The target is Cupin, from Saprospirales.

Target sequence: MHDTIKPTKAYWIDTETPWEPVAEGLDRQIMGFDDKIMLVKARFKTGAVGQLHKHYHSQVTYVESGEFEMTIGDDVRIIRKGDSYYIPPHEIHGCICRSPGILIDVFSPAREDFLGHEQLNLESWPAK

Starting nanobody, numbered sequentially along its chain: EVQLVESGGGLVQAGGSLRLSCVASGITISREILAWYRQPPGNERDWVATIGPFKIKYADSVKGRFTVSRDNAKNTLYLQMNSLEPEDTATYYCWDLIEPIWGQGTLVTVSS

Predicted complex (target, then binder):
Amino acid sequence: MHDTIKPTKAYWIDTETPWEPVAEGLDRQIMGFDDKIMLVKARFKTGAVGQLHKHYHSQVTYVESGEFEMTIGDDVRIIRKGDSYYIPPHEIHGCICRSPGILIDVFSPAREDFLGHEQLNLESWPAK
Amino acid sequence: EVQLVESGGGLVQAGGSLRLSCVASGITISREILAWYRQPPGNERDWVATIGPFKIKYADSVKGRFTVSRDNAKNTLYLQMNSLEPEDTATYYCWDLIEPIWGQGTLVTVSS
Repeated sequence: MHDTIKPTKAYWIDTETPWEPVAEGLDRQIMGFDDKIMLVKARFKTGAVGQLHKHYHSQVTYVESGEFEMTIGDDVRIIRKGDSYYIPPHEIHGCICRSPGILIDVFSPAREDFLGHEQLNLESWPAK
Repeated sequence: EVQLVESGGGLVQAGGSLRLSCVASGITISREILAWYRQPPGNERDWVATIGPFKIKYADSVKGRFTVSRDNAKNTLYLQMNSLEPEDTATYYCWDLIEPIWGQGTLVTVSS
């Protein structure tokens, strides 16, 4: 029987929440989730690369700080503090950090691959 | 009340092995997403491994040397550390990603 992702506690304190390395100059901080939604901070040093990839999760990202060269599909743009972007399911995307900063990523459903979980089947999402 | 209690640390020679334990109370570890972190003296906490329901993720620096497991009957998470190096010297902590809480830590010292 495939289990869903157990919901986290409500409040997540930045200074008490650990960072996990992702790649050179890039780490992340998972800051709350259930099977339907997850918030992650991704922290970049200058020159760090968010590798081109895709995933079935919808994503909205807010740029909390820094400057990034974002690639979404064929579109490349410079994105800065206060800007946001949307990644539809299966859209290829990646970035290069041009000045140190934090991206606040929101995924729906939760990124189960960050949690040592099997990929969630969209058909197993709770019915309304 | 949720608590995580680490134990099993100590002094060990380089190349040696230790097994750390994290005993949980107030939660059932079989349904948790847990992690090991370590804090070398004078440094920040570093991620070691995350154990989820289906697979375990390891930091590159410990892959092949460290193994995480859980014993649901004892409500205990284990970290088996082999081929220890002086760079593994740190206080080791367990962390619960569902109930974001730290244990008190257990010190591992690896002598050359």

All structures and binding outcomes described here were predicted by computation, and none was measured.

The first step mutated the binder's CDR2 with Phe54→Trp, which was predicted to be strongly affinity-reducing. Phe54 had rested against target His117 and formed a backbone hydrogen bond with target Gly116. The variant could not be placed reliably, so poor accommodation of the larger ring was only a possible cause. The starting design remained the baseline, to be replaced only by a variant that improved on it.

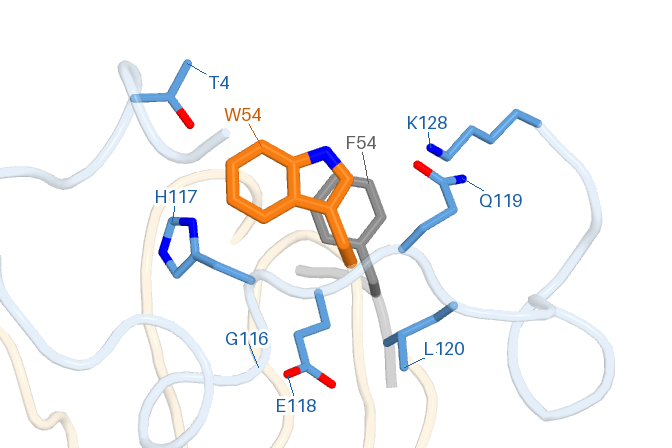
Phe54→Trp, with the old side chain in gray, the new one in orange and target residues, including Gly116, His117 and Glu118, in blue. Here and below, any dashes link polar atoms that lie close in one sampled model; the description keeps to bonds found in a majority of the models.

Trp95→Val with Leu97→Val, in CDR3, gave much weaker predicted binding than the baseline. Trp95 had lain against target Pro18, while Leu97 grazed a hydrophobic patch including target Trp12, Ile30 and Phe33. No dependable complex emerged, but the short valines may have left these surfaces uncovered.

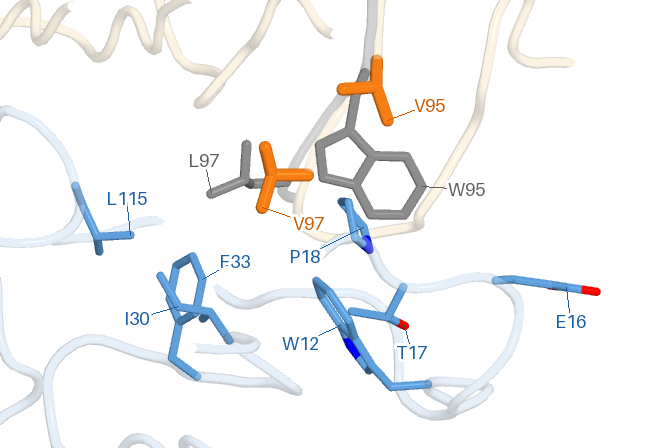
Trp95→Val and Leu97→Val, overlaid on the earlier pose, with target Trp12, Pro18, Ile30 and Phe33.

Applied together, Lys55→Arg, Leu97→Arg and Ile98→Leu were predicted to disfavor binding heavily. Lys55 had bonded to the backbone of target Gly116, and Ile98 had touched target Lys6, Thr8 and Phe33. A charged Arg97 beside the hydrophobic patch was a plausible liability, although the new binding geometry was uncertain.

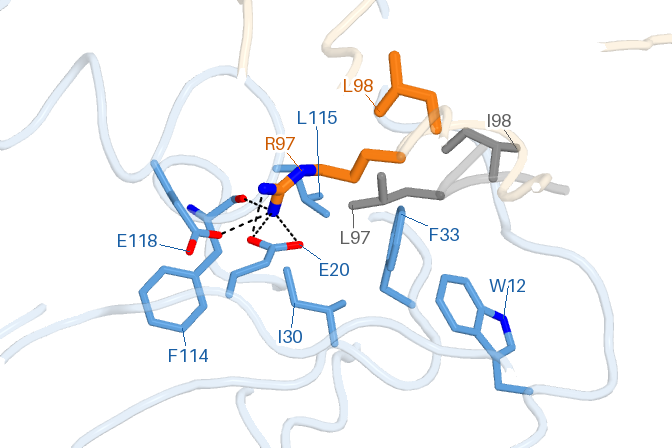
Leu97→Arg and Ile98→Leu, with target Trp12, Ile30, Phe33 and Leu115.

The next step combined Ile98→Val, Glu99→Pro and Pro100→Arg, and was computed to be strongly affinity-reducing. All three original residues had engaged target Lys9, through a backbone hydrogen bond, a salt bridge and packing, respectively. Proline removed the negative charge and may have distorted the loop, but there was no trustworthy model to confirm this.

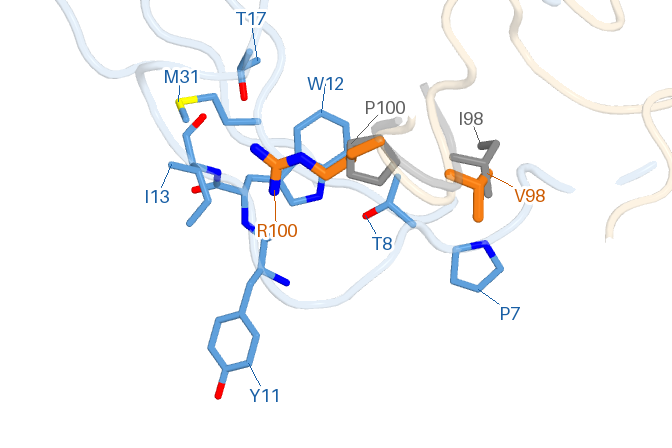
Ile98→Val and Pro100→Arg, overlaid on the earlier pose, with target Thr8, Tyr11 and Trp12.

Gly52→Phe with Glu99→Asp was roughly equivalent to the baseline in predicted binding and was not kept. Phe52 pressed against target Leu115 and Gly116, and binder Leu97 settled onto the hydrophobic patch. However, the shorter Asp99 touched target Lys9 without a salt bridge, and binder Phe54 lost its backbone hydrogen bond. Gains and losses apparently cancelled.

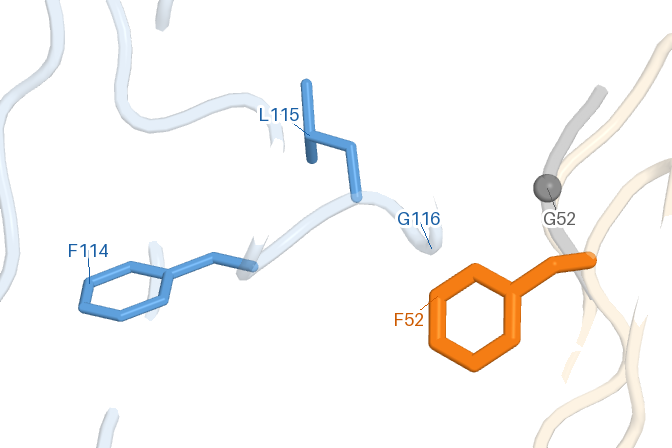
Gly52→Phe, with target Phe114, Leu115 and Gly116.

Introducing Phe54→Met and Lys55→Arg disfavored binding in the prediction. Both positions had formed backbone hydrogen bonds with target Gly116. Such bonds need no particular side chain but do depend on loop shape, which may have shifted. The variant's placement was too uncertain to tell.

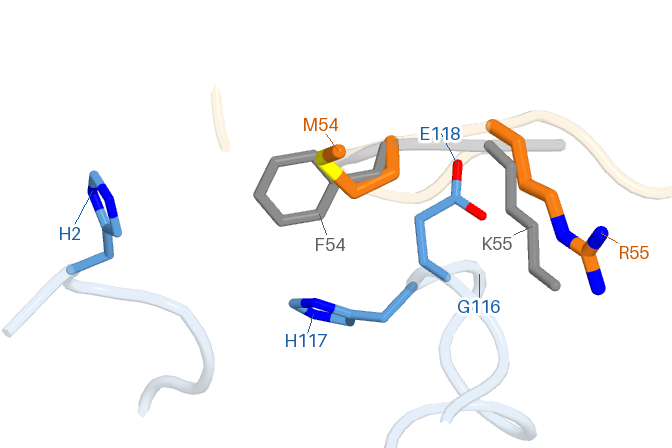
Phe54→Met and Lys55→Arg, with target Gly116, His117 and Glu118.

Gly52→Leu, Lys55→Glu and Ile98→Gln were together predicted to be affinity-reducing. These mutations added bulk and reversed a charge near target Gly116, and put a polar amide where isoleucine had met target Phe33. Without a reliable complex, any of them could have been responsible.

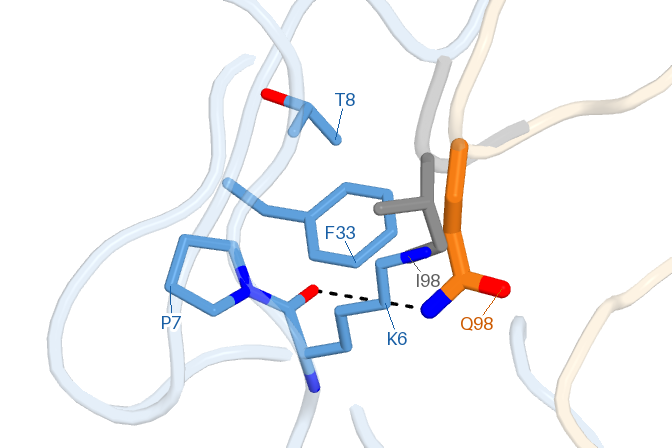
Ile98→Gln, with target Lys6, Pro7, Thr8 and Phe33.

Compared with the baseline, Ile33→Val, Phe54→Lys and Pro100→Gln gave stronger predicted binding, and all three were carried forward. Binder Val33 still touched target Leu115 but no longer reached target Phe33, while Lys54 preserved the contacts with target Gly116 and His117. Gln100 stayed against target Trp12 and added a hydrogen bond to the backbone of target Tyr11, which a proline side chain cannot make.

Elsewhere, binder Tyr37 gained a hydrogen bond to the backbone of target Trp19, and binder Thr50 gained one to target Glu20. The new interactions may have outweighed binder Ile98's lost contacts with target Thr8, Lys9 and Phe33, though no single mutation could be credited.

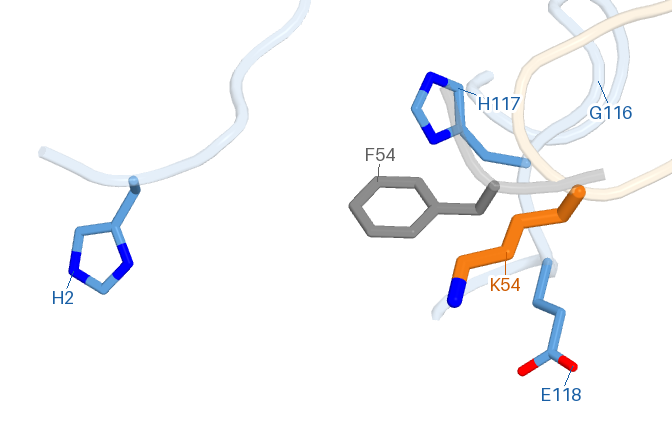
Phe54→Lys, with target Gly116, His117 and Glu118.

Applied to this baseline, Ile56→Thr and Lys57→Arg were predicted to favor binding, and both were kept. Position 56 had no consistent target contact before or after. Arg57 retained the salt bridge with target Glu20, packed against that residue and hydrogen-bonded to the backbone of target Pro21. Arginine's broad guanidinium group can serve several acceptors at once, a plausible explanation that this paired change did not isolate.

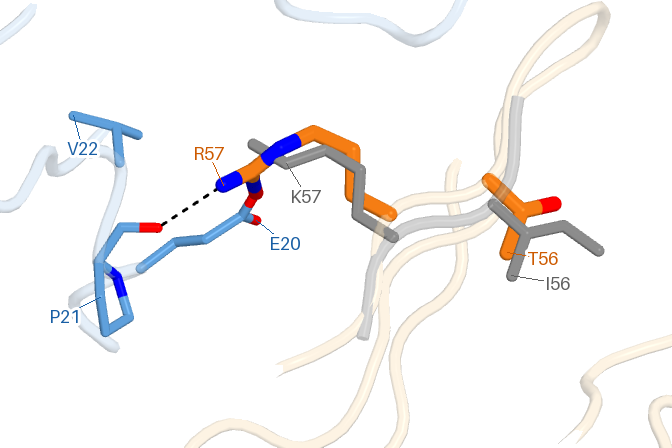
Ile56→Thr and Lys57→Arg, with target Glu20, Pro21 and Val22.

Thr50→His with Lys54→Ile was modelled as strongly affinity-reducing. His50 kept the hydrogen bond to target Glu20 and reached target Leu115, while Ile54 retained the lysine's contacts and added target Glu118. The contacts did not explain the loss, although removing a positive charge near that glutamate may have contributed.

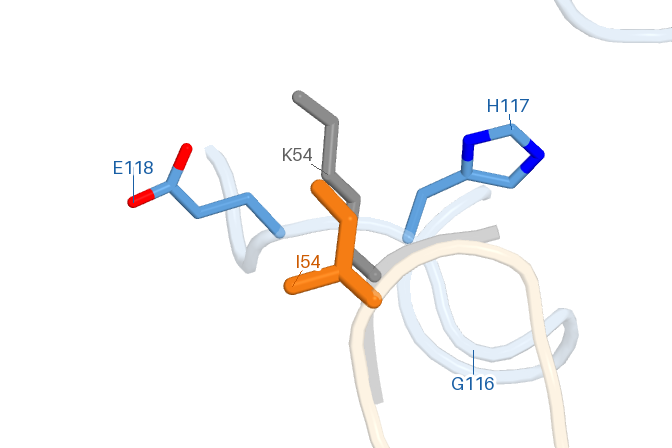
Lys54→Ile, with target Gly116, His117 and Glu118.

The reversions Lys54→Phe, Arg57→Lys and Gln100→Pro gave much weaker predicted binding than the baseline. Hydrogen bonds to the target backbone at Pro21 and Tyr11 disappeared, as did the one from binder Thr50 to target Glu20. Binder Ile98 regained contacts with target Lys9 and Phe33, but these apparently could not compensate.

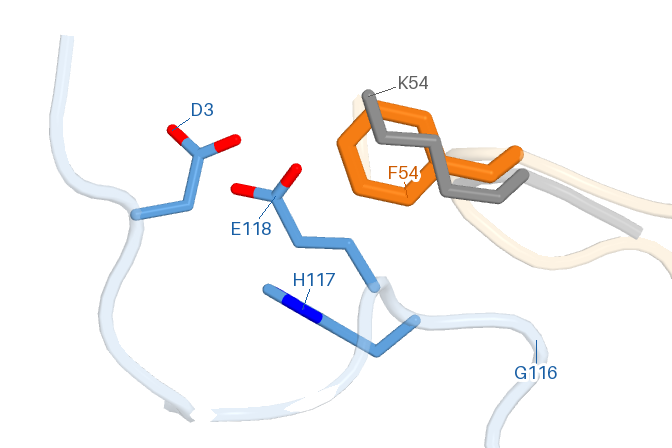
Lys54→Phe, with target Asp3, Gly116, His117 and Glu118.

Arg57→Thr and Leu97→Ile, applied together, were expected to disfavor binding sharply. Ile97 covered target Trp12, Ile30 and Phe33, as leucine did in the baseline. The short, neutral Thr57 lost hold of target Glu20 and Pro21, and binder Thr50 lost its hydrogen bond too. This pointed toward position 57, without excluding a cost from isoleucine's different branching.

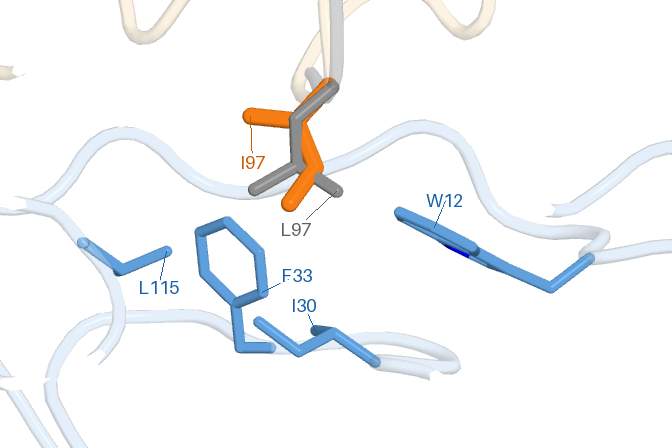
Leu97→Ile, with target Trp12, Ile30, Phe33 and Leu115.

The step pairing Arg31→Gly with Lys55→Gly was predicted to be affinity-reducing. Position 31 made no persistent contact in either form, whereas Gly55 lost both the packing and the backbone hydrogen bond with target Gly116. Glycine's flexibility may have loosened the loop, which is one way a side-chain change can undo a backbone interaction.

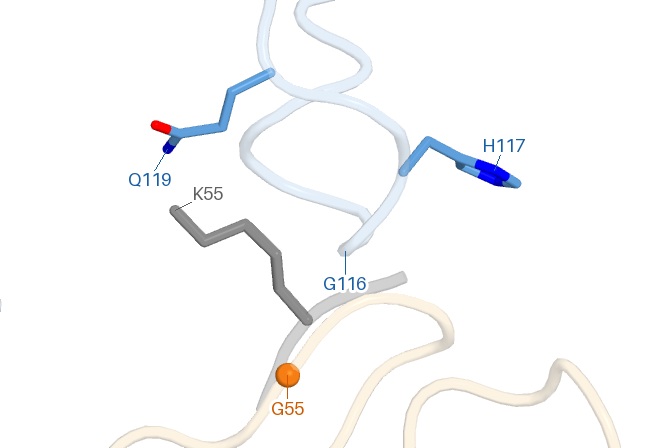
Lys55→Gly, with target Gly116, His117 and Gln119.

Against the baseline, Lys54→Tyr, Leu97→Ile and Glu99→Tyr gave weaker computed binding. Tyr54 added a hydrogen bond to target Asp3, and Ile97 kept the same partners. Tyr99, however, gave up the salt bridge and backbone hydrogen bond with target Lys9 and only brushed the surface. Losing that charge pair may have outweighed the gains, although contacts also shifted at binder positions 50, 57 and 98.

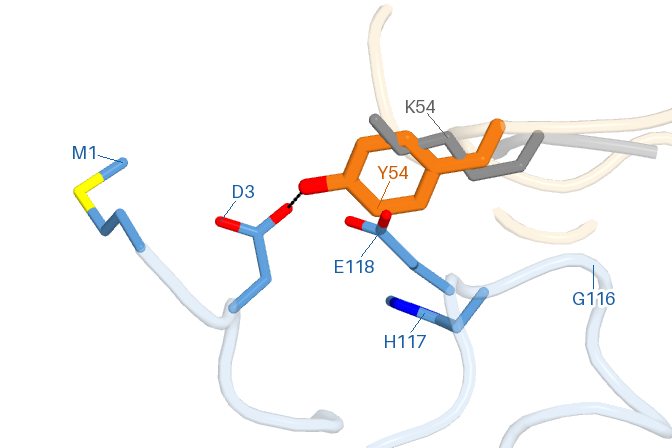
Lys54→Tyr, with target Asp3, Gly116, His117 and Glu118.

Applied alone, Ile98→Tyr was predicted to favor binding greatly, and it entered the baseline. Ile98 had touched only target Lys6, whereas Tyr98 spread across target Lys6, Pro7, Thr8 and Phe33. The gain belonged to this one mutation, probably because the large, flat ring covered surface that isoleucine had left open.

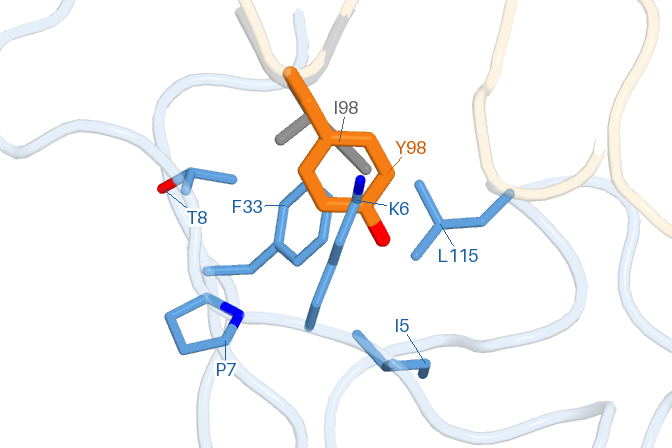
Ile98→Tyr, with target Lys6, Pro7, Thr8 and Phe33.

Tyr98→Phe was computed to be affinity-reducing, so tyrosine stayed. Phe98 still met target Lys6 and Phe33 but lost target Pro7 and Thr8. The side chains differ only by a hydroxyl group, and since no hydrogen bond was seen for it, that group may have extended the packing or positioned the ring.

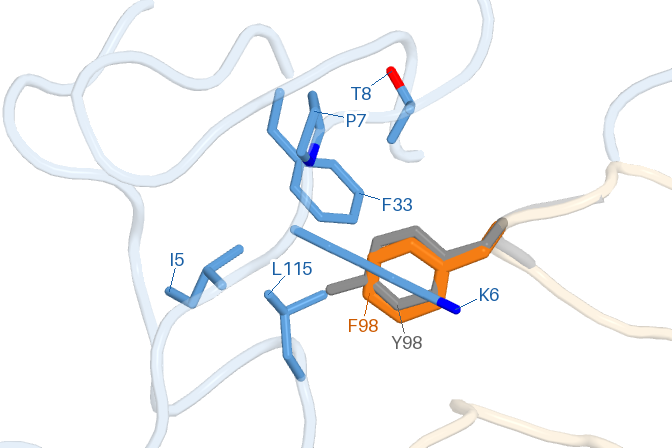
Tyr98→Phe, with target Lys6, Pro7, Thr8 and Phe33.

Gly52→Asp gave weaker predicted binding than the baseline. Asp52 leaned on target Leu115 and Gly116, which glycine had scarcely reached. However, binder Pro53 and Lys54 lost contact with target His117, and Lys54 lost its backbone hydrogen bond. Phenylalanine had been tolerated here in an earlier combination, so the cost may have come from a carboxylate against nonpolar surface more than from size alone.

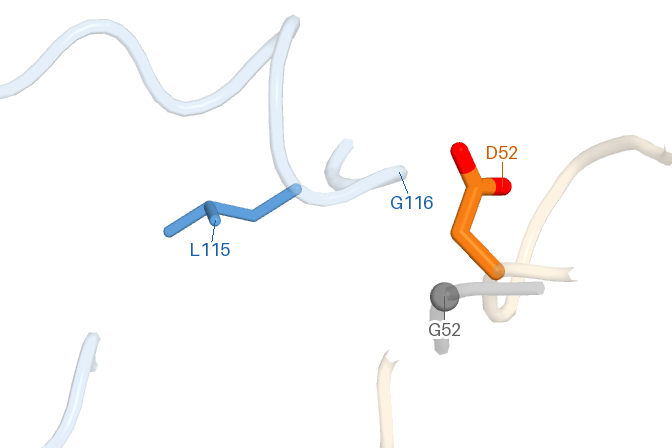
Gly52→Asp, with target Leu115 and Gly116.

The best design overall carried Ile33→Val, Phe54→Lys, Ile56→Thr, Lys57→Arg, Ile98→Tyr and Pro100→Gln. It was predicted to bind far better than the starting nanobody, through a confidently modelled interface.

Final sequence: EVQLVESGGGLVQAGGSLRLSCVASGITISREVLAWYRQPPGNERDWVATIGPKKTRYADSVKGRFTVSRDNAKNTLYLQMNSLEPEDTATYYCWDLYEQIWGQGTLVTVSS

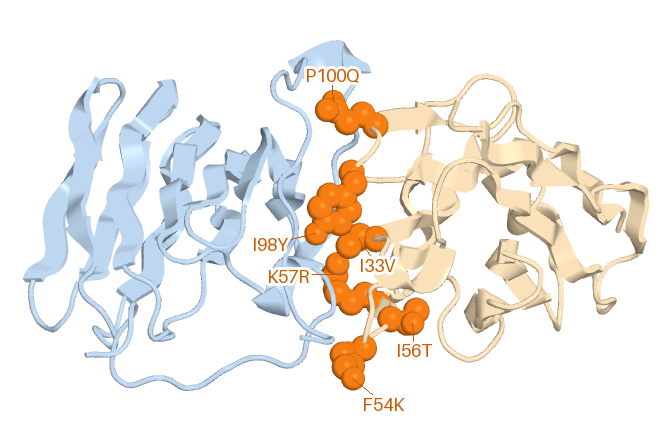
The whole final complex, with the target in pale blue, the binder in pale orange and the side chains that differ from the start as orange spheres.

In the binder's CDR3, the predictions most clearly favored tyrosine at 98, lying across target Lys6 to Thr8 and Phe33. The other preferences in this loop came from combined mutations and were less certain: a large aromatic at 95 against target Pro18, leucine at 97 on target Trp12 and Phe33, glutamate at 99 for target Lys9, and glutamine at 100 for the backbone of target Tyr11.

In CDR2, the favored design had arginine at 57 and threonine at 50 engaging target Glu20, with lysines at 54 and 55 pairing their backbones with target Gly116. Binder Val33 supplied a small hydrophobic contact with target Leu115. Binder Glu32 paired with target Lys6, and framework Tyr37, Trp47 and Trp102 covered the target from Pro18 to Pro21, though these four were never varied.

The predictions argued against Trp54, Asp52 and Phe98 in the binder individually. Less directly, they disfavored shortening 95 or 57, placing a charge at 97, removing the charge at 99 and putting glycine at 55. Added contacts alone did not ensure better predicted binding, and every accepted step preserved the salt bridges to target Lys9 and Glu20 and the backbone pairing with target Gly116.